# Mutating a minibinder against a Curvibacter neutral zinc metalloprotease

The target was a neutral zinc metalloprotease from an unclassified Curvibacter.

Target sequence (possibly a single domain of the protein): MSAPNENKLASLRDRRHALLAQVAGLEIEIAMELNDRPAACEAQVRMFAEVAARRALRGLDLNGGQ

Starting minibinder, 82 residues: DVEDLSVEEMARIMKAKFERVLEDVVEDEEAEEAGEGAGEGAEEARLARMKEMVDYLFEYENEPEFLEKLRDPEVRAIILAA

Backbone model:
């Protein structure tokens, strides 16, 4: 059924972004242990990007609402 | 308008947003681990780790290298969208 697959796909993409944001958090911590500030800052930006992607998914109204 | 924000205002916004974003991310991670026996005191450890990350990343928030990154329109858009 196409509608259940679309909902499952959206859920999987949302979960993937959530997990990638958690990976970015670990990358920040690893960079801190290495005292590699550029790497920590790059990981921080990646965390923002993953969270922004989640918000974009939540902001889409696929039911045609305004 | 968000495109008219100074780098100093962007830094303030980035810090506030990072604190909220980081809290959500860490809470999701610990909720997953709580089902496997994460103990009491996990919240205190989480808060300490969050504070350490914020302090590290924003320790030199007034340095030119830090502020120069905030002039990048792509970076500004990512921060504001988060």
């Amino acid at each position: 059924m196409s509608a259940p697959n679309e909902n499952k796909l959206a859920s999987l993409r949302d979960r993937r972004h959530a997990l990638l944001a958690q990976v970015a958090g670990l990358e920040i911590e690893i960079a801190m242990e290495l005292n590699d500030r550029p790497a920590a800052c790059e990981a921080q930006v990646r965390m923002f990007a993953e969270v922004a992607a989640r918000r974009a998914l939540r902001g889409l109204d696929l039911n045609g609402g305004q | 308008d968000v495109e008219d924000l100074s780098v100093e205002e962007m830094a303030r916004i980035m810090k506030a947003k990072f604190e909220r974003v980081l809290e959500d991310v860490v809470e999701d991670e610990e909720a997953e681990e709580a089902g496997e026996g994460a103990g009491e005191g996990a919240e205190e450890a989480r808060l300490a780790r969050m504070k350490e990350m914020v302090d590290y990343l924003f320790e030199y928030e007034n340095e030119p290298e830090f502020l120069e990154k905030l002039r990048d329109p792509e970076v500004r858009a990512i921060i504001l969208a988060a």

Every structure and binding outcome described here was predicted by computation rather than measured.

## 1. E52→R

E52→R, in helix 2 of the binder, left the design about as likely to bind, by the model, and the starting sequence remained the parent. The glutamate had rested against target M32, whereas the arginine only grazed target M32 and E33. The position seemed to tolerate either charge on a long side chain.

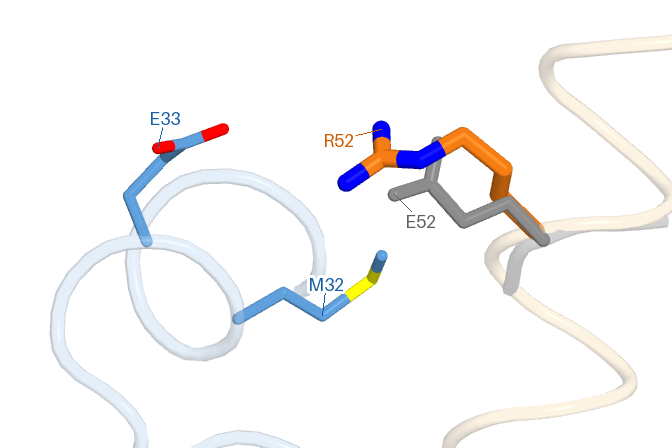
E52→R beside target M32 and E33, with the old side chain in gray, the new one in orange and target residues in blue. The close-ups each come from a single predicted structure, whose polar contacts are dashed; the discussion ignores those that don't recur across predictions.

## 2. K69→S

The helix 3 mutation K69→S made no appreciable difference to the predicted likelihood of binding and was not kept. The lysine had only brushed target C41 and E42, and the serine had no consistent contact. Elsewhere, binder E61 gained a hydrogen bond to target Q44 and binder I78 settled against target V45, without any net benefit.

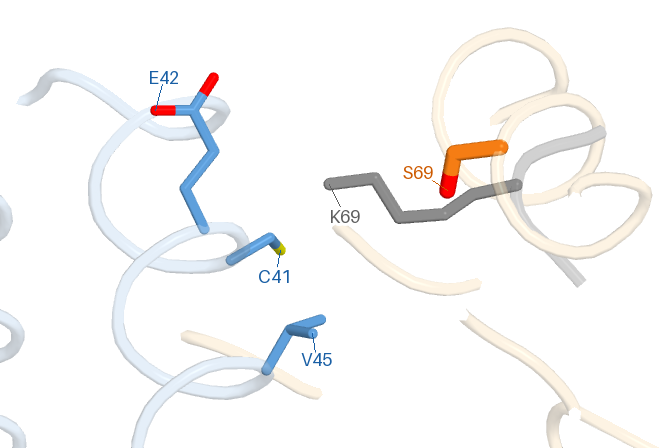
K69→S with target C41, E42 and V45.

## 3. L57→Q

With L57→Q in helix 2, the model found the design less likely to bind, so the parent stood. The leucine had packed against target I28, A40 and Q44, of which the glutamine kept only Q44. A polar amide was probably a poor partner for the nonpolar surface formed by target I28 and A40.

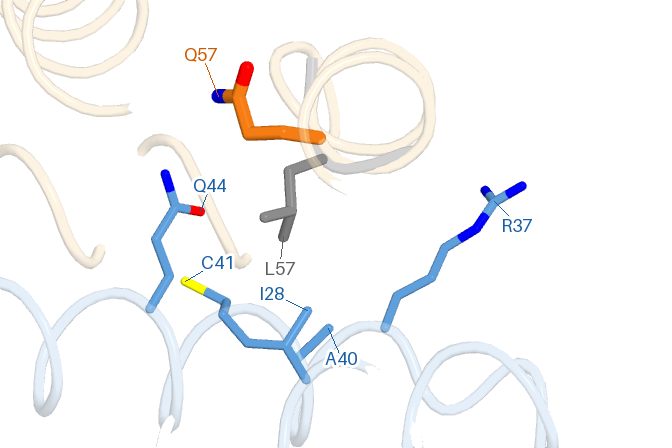
L57→Q among target I28, R37, A40, C41 and Q44.

## 4. Y56→E

Y56→E, also in helix 2, lowered the modelled likelihood of binding and was dropped. The tyrosine had lain against target M32, R37 and A40 and hydrogen-bonded to N35, while the glutamate retained only M32. Neighbouring binder L57 also came away from target I28, A40 and Q44, which suggested that the ring helped seat this stretch of helix. A new salt bridge from binder R46 to target E29 did not make up the difference.

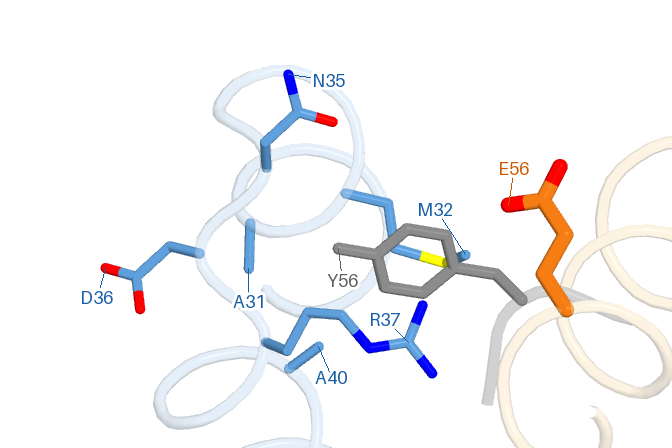
Y56→E with target M32, N35, R37, A40 and their neighbours.

## 5. E32→L

The helix 1 mutant E32→L was more likely to bind, by the model, and became the parent. The glutamate's salt bridge to target R15 was gone, and the leucine made only glancing contact with target L19 and Q22. Binder I78 gained packing against target V45, but the same contact had appeared with K69→S to no advantage. The contacts therefore did not explain the gain, although leucine's strong preference for helices may have contributed.

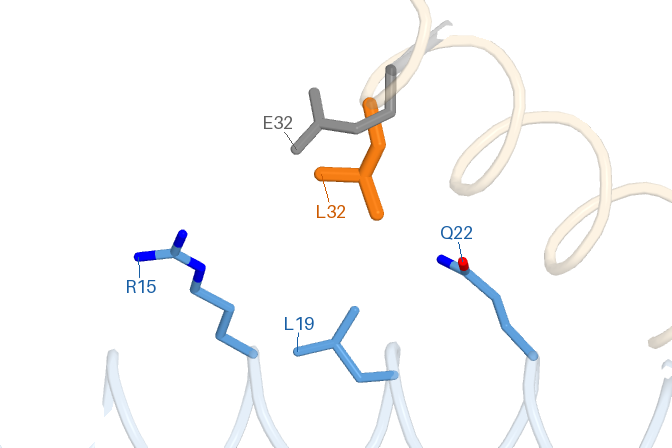
E32→L near target R15, L19 and Q22.

## 6. F18→N

F18→N, in helix 1 of the new parent, made predicted binding far less likely and was discarded. The phenylalanine had sat against target I28, Q44, M47 and F48, a largely hydrophobic patch. With asparagine there, the model could not place the binder on the target with confidence. A small polar side chain presumably could neither fill the ring's space nor match its surroundings.

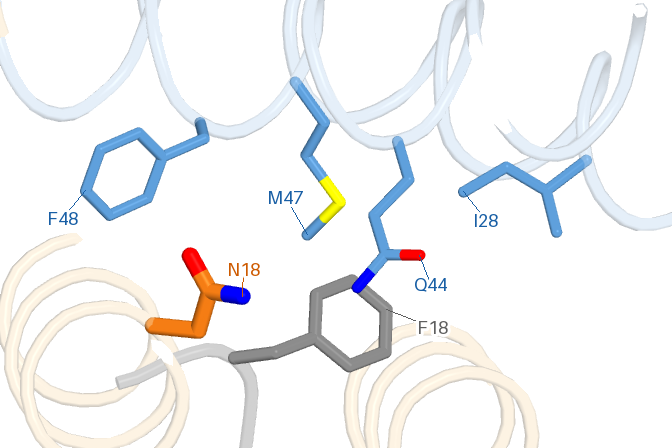
F18→N with target I28, Q44, M47 and F48.

## 7. D24→E

The model judged D24→E, in helix 1, more likely to bind, so the parent now carried both E32→L and D24→E. The aspartate had made no lasting contact with the target, whereas the glutamate formed salt bridges with target R54 and R55. Because the charge was unchanged, the likely explanation was reach: an extra methylene let the carboxylate meet the arginines.

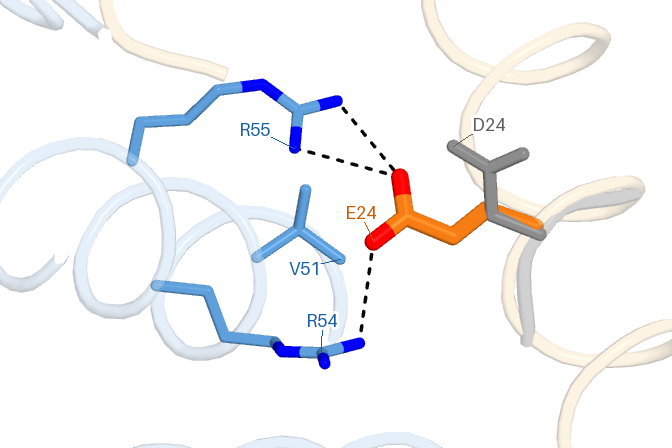
D24→E alongside target V51, R54 and R55.

## 8. K69→Q

K69→Q in helix 3 was about as likely to bind as the parent, by the model, and was not carried forward. The lysine's faint contact with target C41 disappeared, the glutamine found no regular partner, and binder L57 also lost its packing on C41. Together with the serine mutant, this suggested that position 69 contributed little to the interface.

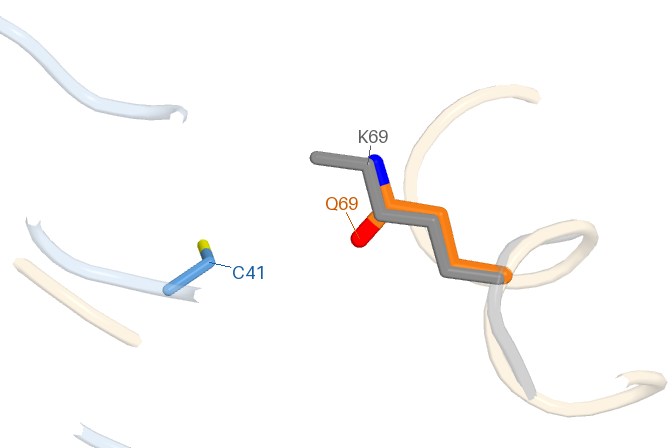
K69→Q near target C41.

## 9. M14→R

Binding became far less likely in the model with M14→R in helix 1, and the parent was retained. The methionine had leaned on target Q44 and F48, which binder F18 also touched. The mutant had no reliably predicted position on the target. Arginine is long and flexible like methionine, but its charged tip was probably costly to bury beside this hydrophobic patch.

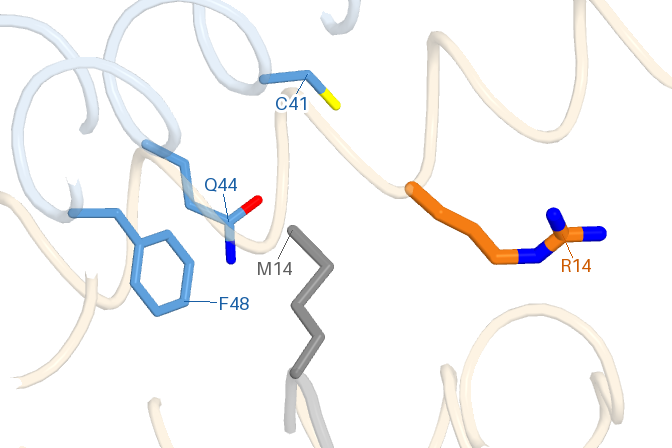
M14→R, laid onto the parent's pose, with target C41, Q44 and F48.

## 10. E65→L

The helix 3 mutant E65→L was much less likely to bind, according to the model, and was set aside. The glutamate had shown no persistent target contact, yet its replacement left the arrangement of the complex uncertain. Contacts offered no explanation. The leucine may have disturbed the binder's own fold, but that remained a guess.

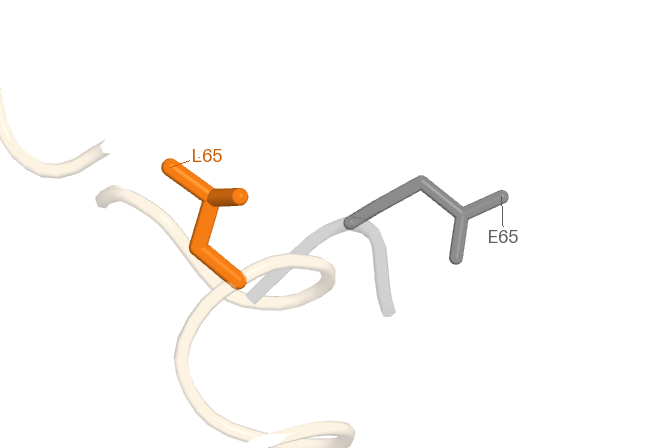
E65→L, laid onto the parent's pose, with no target residue close enough to be drawn.

## 11. K17→W

K17→W in helix 1 sharply reduced the predicted likelihood of binding, leaving the parent unchanged. In that parent, the lysine only skimmed target F48. Although tryptophan can pack well against phenylalanine, no dependable complex emerged. The loss of such a light contact seemed too small a cause, so the bulky indole may instead have crowded the packing around target F48.

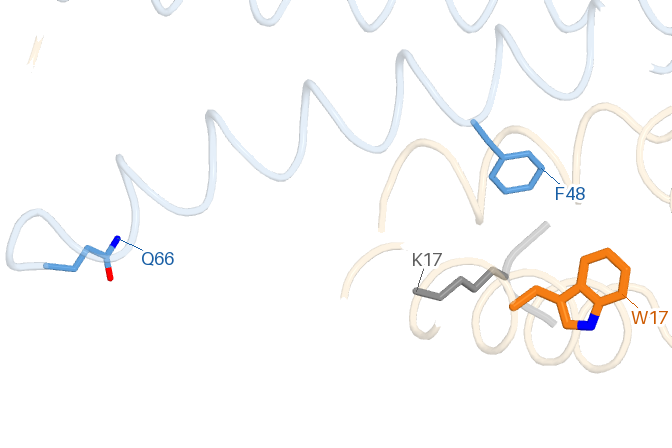
K17→W with target F48 and Q66.

## 12. V25→I

By the model, V25→I in helix 1 left the design far less likely to bind, and valine stayed. It had fitted against target A21, Q22 and M47, whereas the isoleucine mutant could not be placed with any certainty. Both residues are hydrophobic and branched at the beta carbon, so the result pointed to a snug site with little room for an additional carbon.

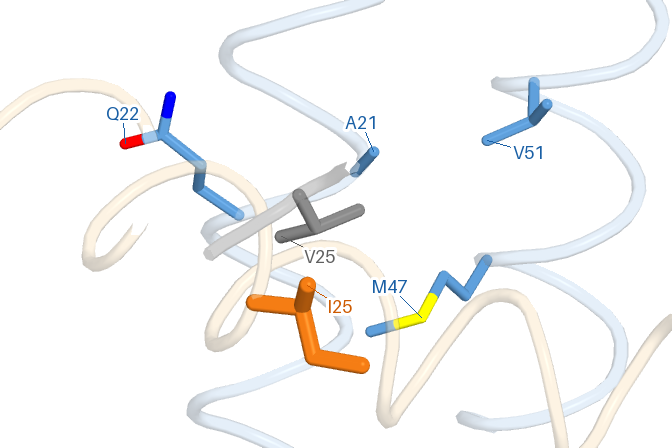
V25→I, superposed on the parent's pose, with target A21, Q22, M47 and V51.

## 13. L57→F

L57→F in helix 2 gave a mutant far less likely to bind in the prediction, and it was not kept. The leucine had contacted target I28, A40, C41 and Q44, but the phenylalanine held only Q44. Binder F18 also lost target M47, and binder Y56 lost its backbone hydrogen bond to target R37. New contacts from binder K17 to target F48, and from binder Y60 to target C41 and Q44, did not compensate. Since polar glutamine and bulky phenylalanine both fared poorly, the site appeared to need leucine's shape as well as its hydrophobicity.

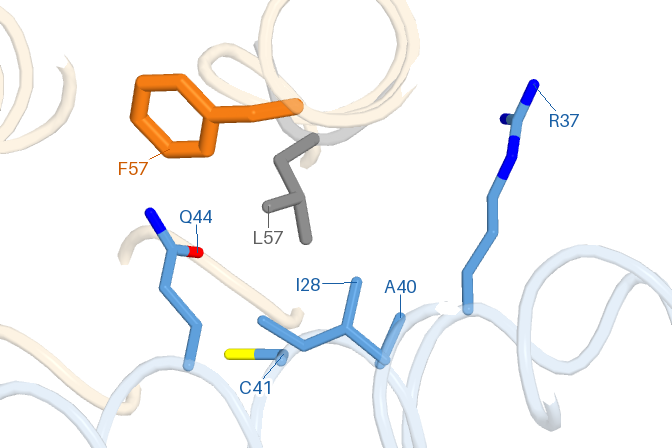
L57→F among target I28, R37, A40, C41 and Q44.

## 14. E52→D

The modelled chance of binding fell steeply with E52→D in helix 2, so the parent kept its glutamate. Packing against target M32 dwindled to a light touch. Along the same helix, binder Y56 lost its backbone hydrogen bond to target R37, binder E59 lost its salt bridge to that arginine, and binder L57 parted from target C41.

Reduced contact with target M32 was unlikely to be the whole cause, because E52→R had done the same harmlessly in the starting design. Aspartate is shorter and a poorer helix former than glutamate or arginine, and it may have unsettled helix 2.

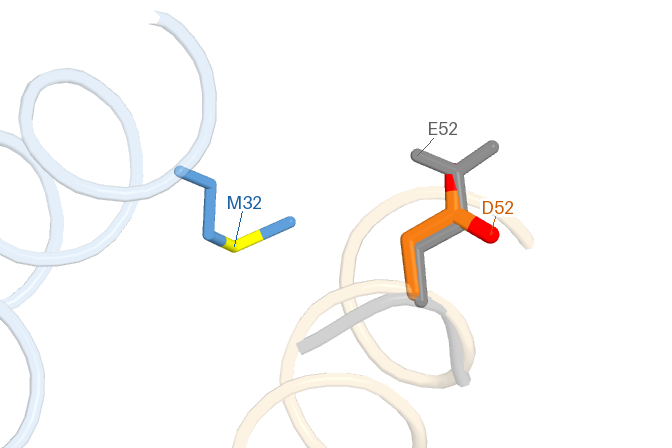
E52→D beside target M32.

## 15. Y56→K

Y56→K in helix 2 was predicted to be far less likely to bind and was rejected. The tyrosine had packed against target M32, R37 and A40, with a hydrogen bond to N35 and a backbone hydrogen bond to R37. The lysine sustained none of these. Binder L57 also lost target A40 and C41, and binder E59 lost target R37, although binder K17 and F66 picked up target F48 and C41, respectively. Replacements of either charge had now done poorly, which implied that the tyrosine's broad ring and hydrogen bonding were what mattered.

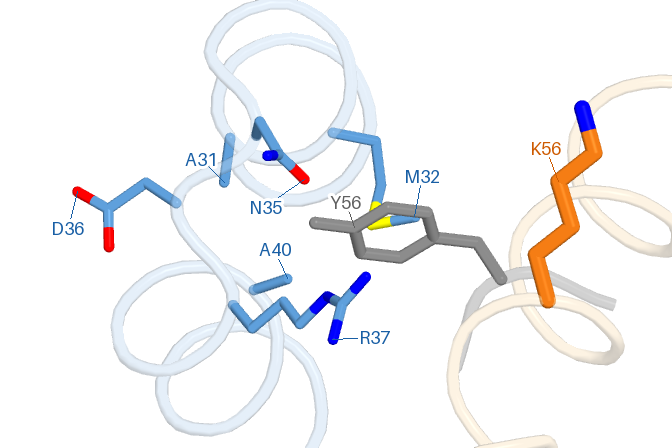
Y56→K with target M32, N35, R37, A40 and adjacent residues.

## 16. F18→V

The model rated the helix 1 mutant F18→V much less likely to bind, and the parent stood. Of the ring's contacts with target I28, Q44, M47 and F48, valine preserved only F48. Binder Y56 lost its backbone hydrogen bond to target R37, binder Y60 and F66 replaced L57 against target C41, and binder K17 gained target F48. Read alongside F18→N, this suggested that being nonpolar was not enough, and that the side chain also had to span the patch.

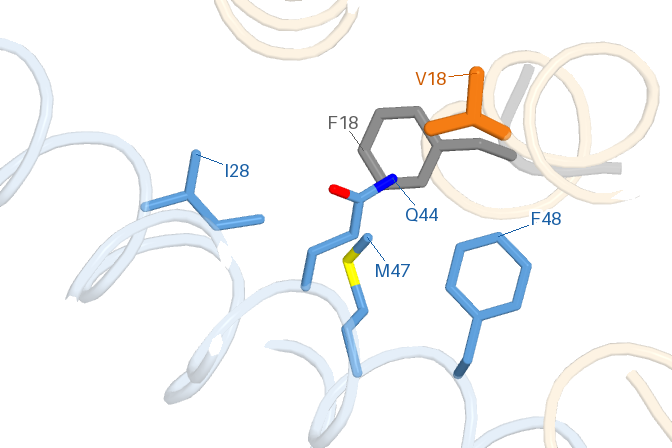
F18→V with target I28, Q44, M47 and F48.

## 17. E24→Y

With E24→Y in helix 1, binding was far less likely by the model, and glutamate was retained. Tyrosine lacked the charge to reproduce the salt bridges to target R54 and R55, and the mutant had no trustworthy predicted placement. The earlier aspartate had been tolerated without those bridges, so the ring's bulk probably added a penalty of its own.

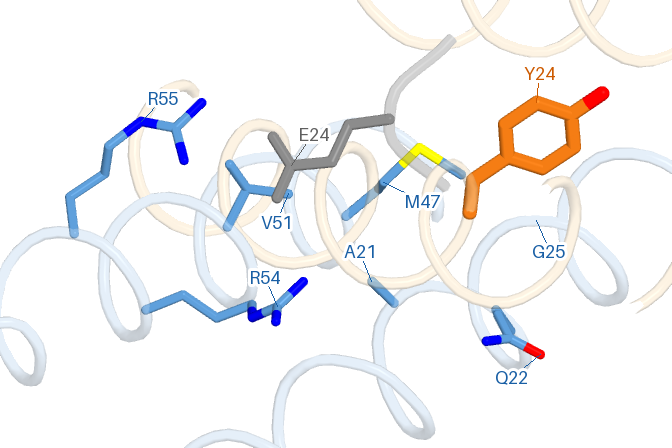
E24→Y, laid onto the parent's pose, with target residues including M47, V51, R54 and R55.

## 18. E29→F

E29→F, in the binder's helix 1, made the design much less likely to bind in the model and was not adopted. The glutamate had rested against target Q22, while the mutant yielded no well-defined complex. A rigid hydrophobic ring may have suited that polar neighbour poorly, though this contact alone hardly explained so large an effect.

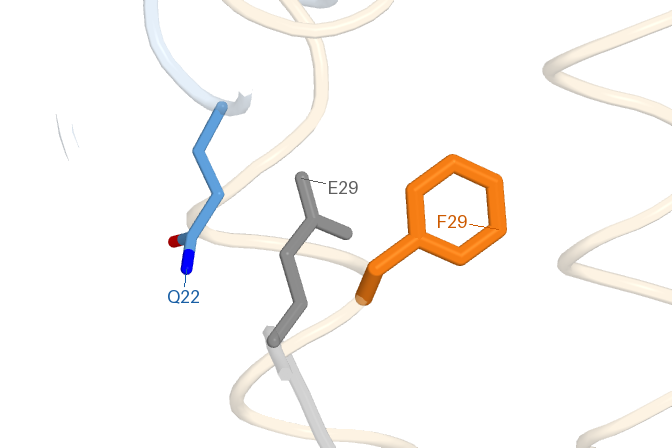
Binder E29→F, superposed on the parent's pose, with target Q22.

## The resulting design and what the predictions favored

The best design carried E32→L and D24→E and was far more likely to bind than the starting sequence, by the model, with a confidently predicted interface.

Final sequence: DVEDLSVEEMARIMKAKFERVLEEVVEDEEALEAGEGAGEGAEEARLARMKEMVDYLFEYENEPEFLEKLRDPEVRAIILAA

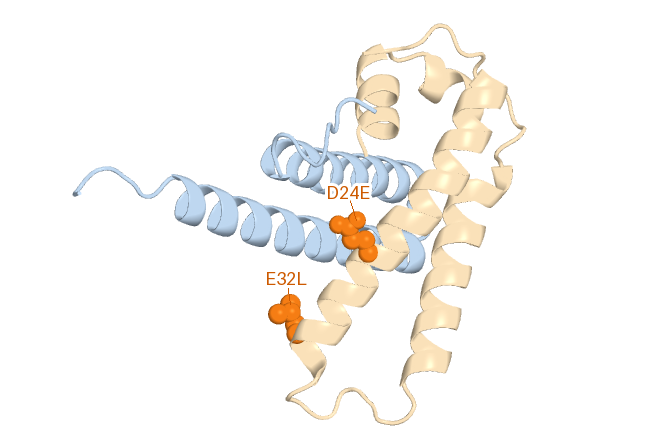
The whole final complex, with the target in pale blue, the binder in pale orange and the side chains changed by D24→E and E32→L as orange spheres.

The predictions favored closely fitted hydrophobic side chains over target I28, M47 and F48. In binder helix 1, that meant a large aromatic ring at F18, an uncharged, flexible chain at M14, and a compact V25 against target A21, Q22 and M47. Binder V21, L22, M53, I78, I79 and A82 extended this nonpolar surface, but were never mutated.

In binder helix 2, the model preferred tyrosine at 56, combining packing on target M32, R37 and A40 with a hydrogen bond to N35, and leucine at 57, fitted against target I28, A40, C41 and Q44. Binder position 52 accepted long glutamate or arginine, but not aspartate.

Around this core, the favored design had complementary charges within reach of each other. Binder E24 paired with target R54 and R55, where the shorter aspartate had not. Untested salt bridges also joined binder D28 to target R54, binder E59 to target R37, and binder R49 to target E29. Not every bridge was needed, since leucine was preferred at binder position 32 despite giving up target R15.

The predictions argued against putting polar or charged replacements in the binder's core, shrinking F18, or adding bulk at positions 17, 24, 25, 29 and 57. Lack of target contact did not guarantee freedom to mutate: binder K69 tolerated both replacements tried, whereas E65→L made predicted binding far less likely.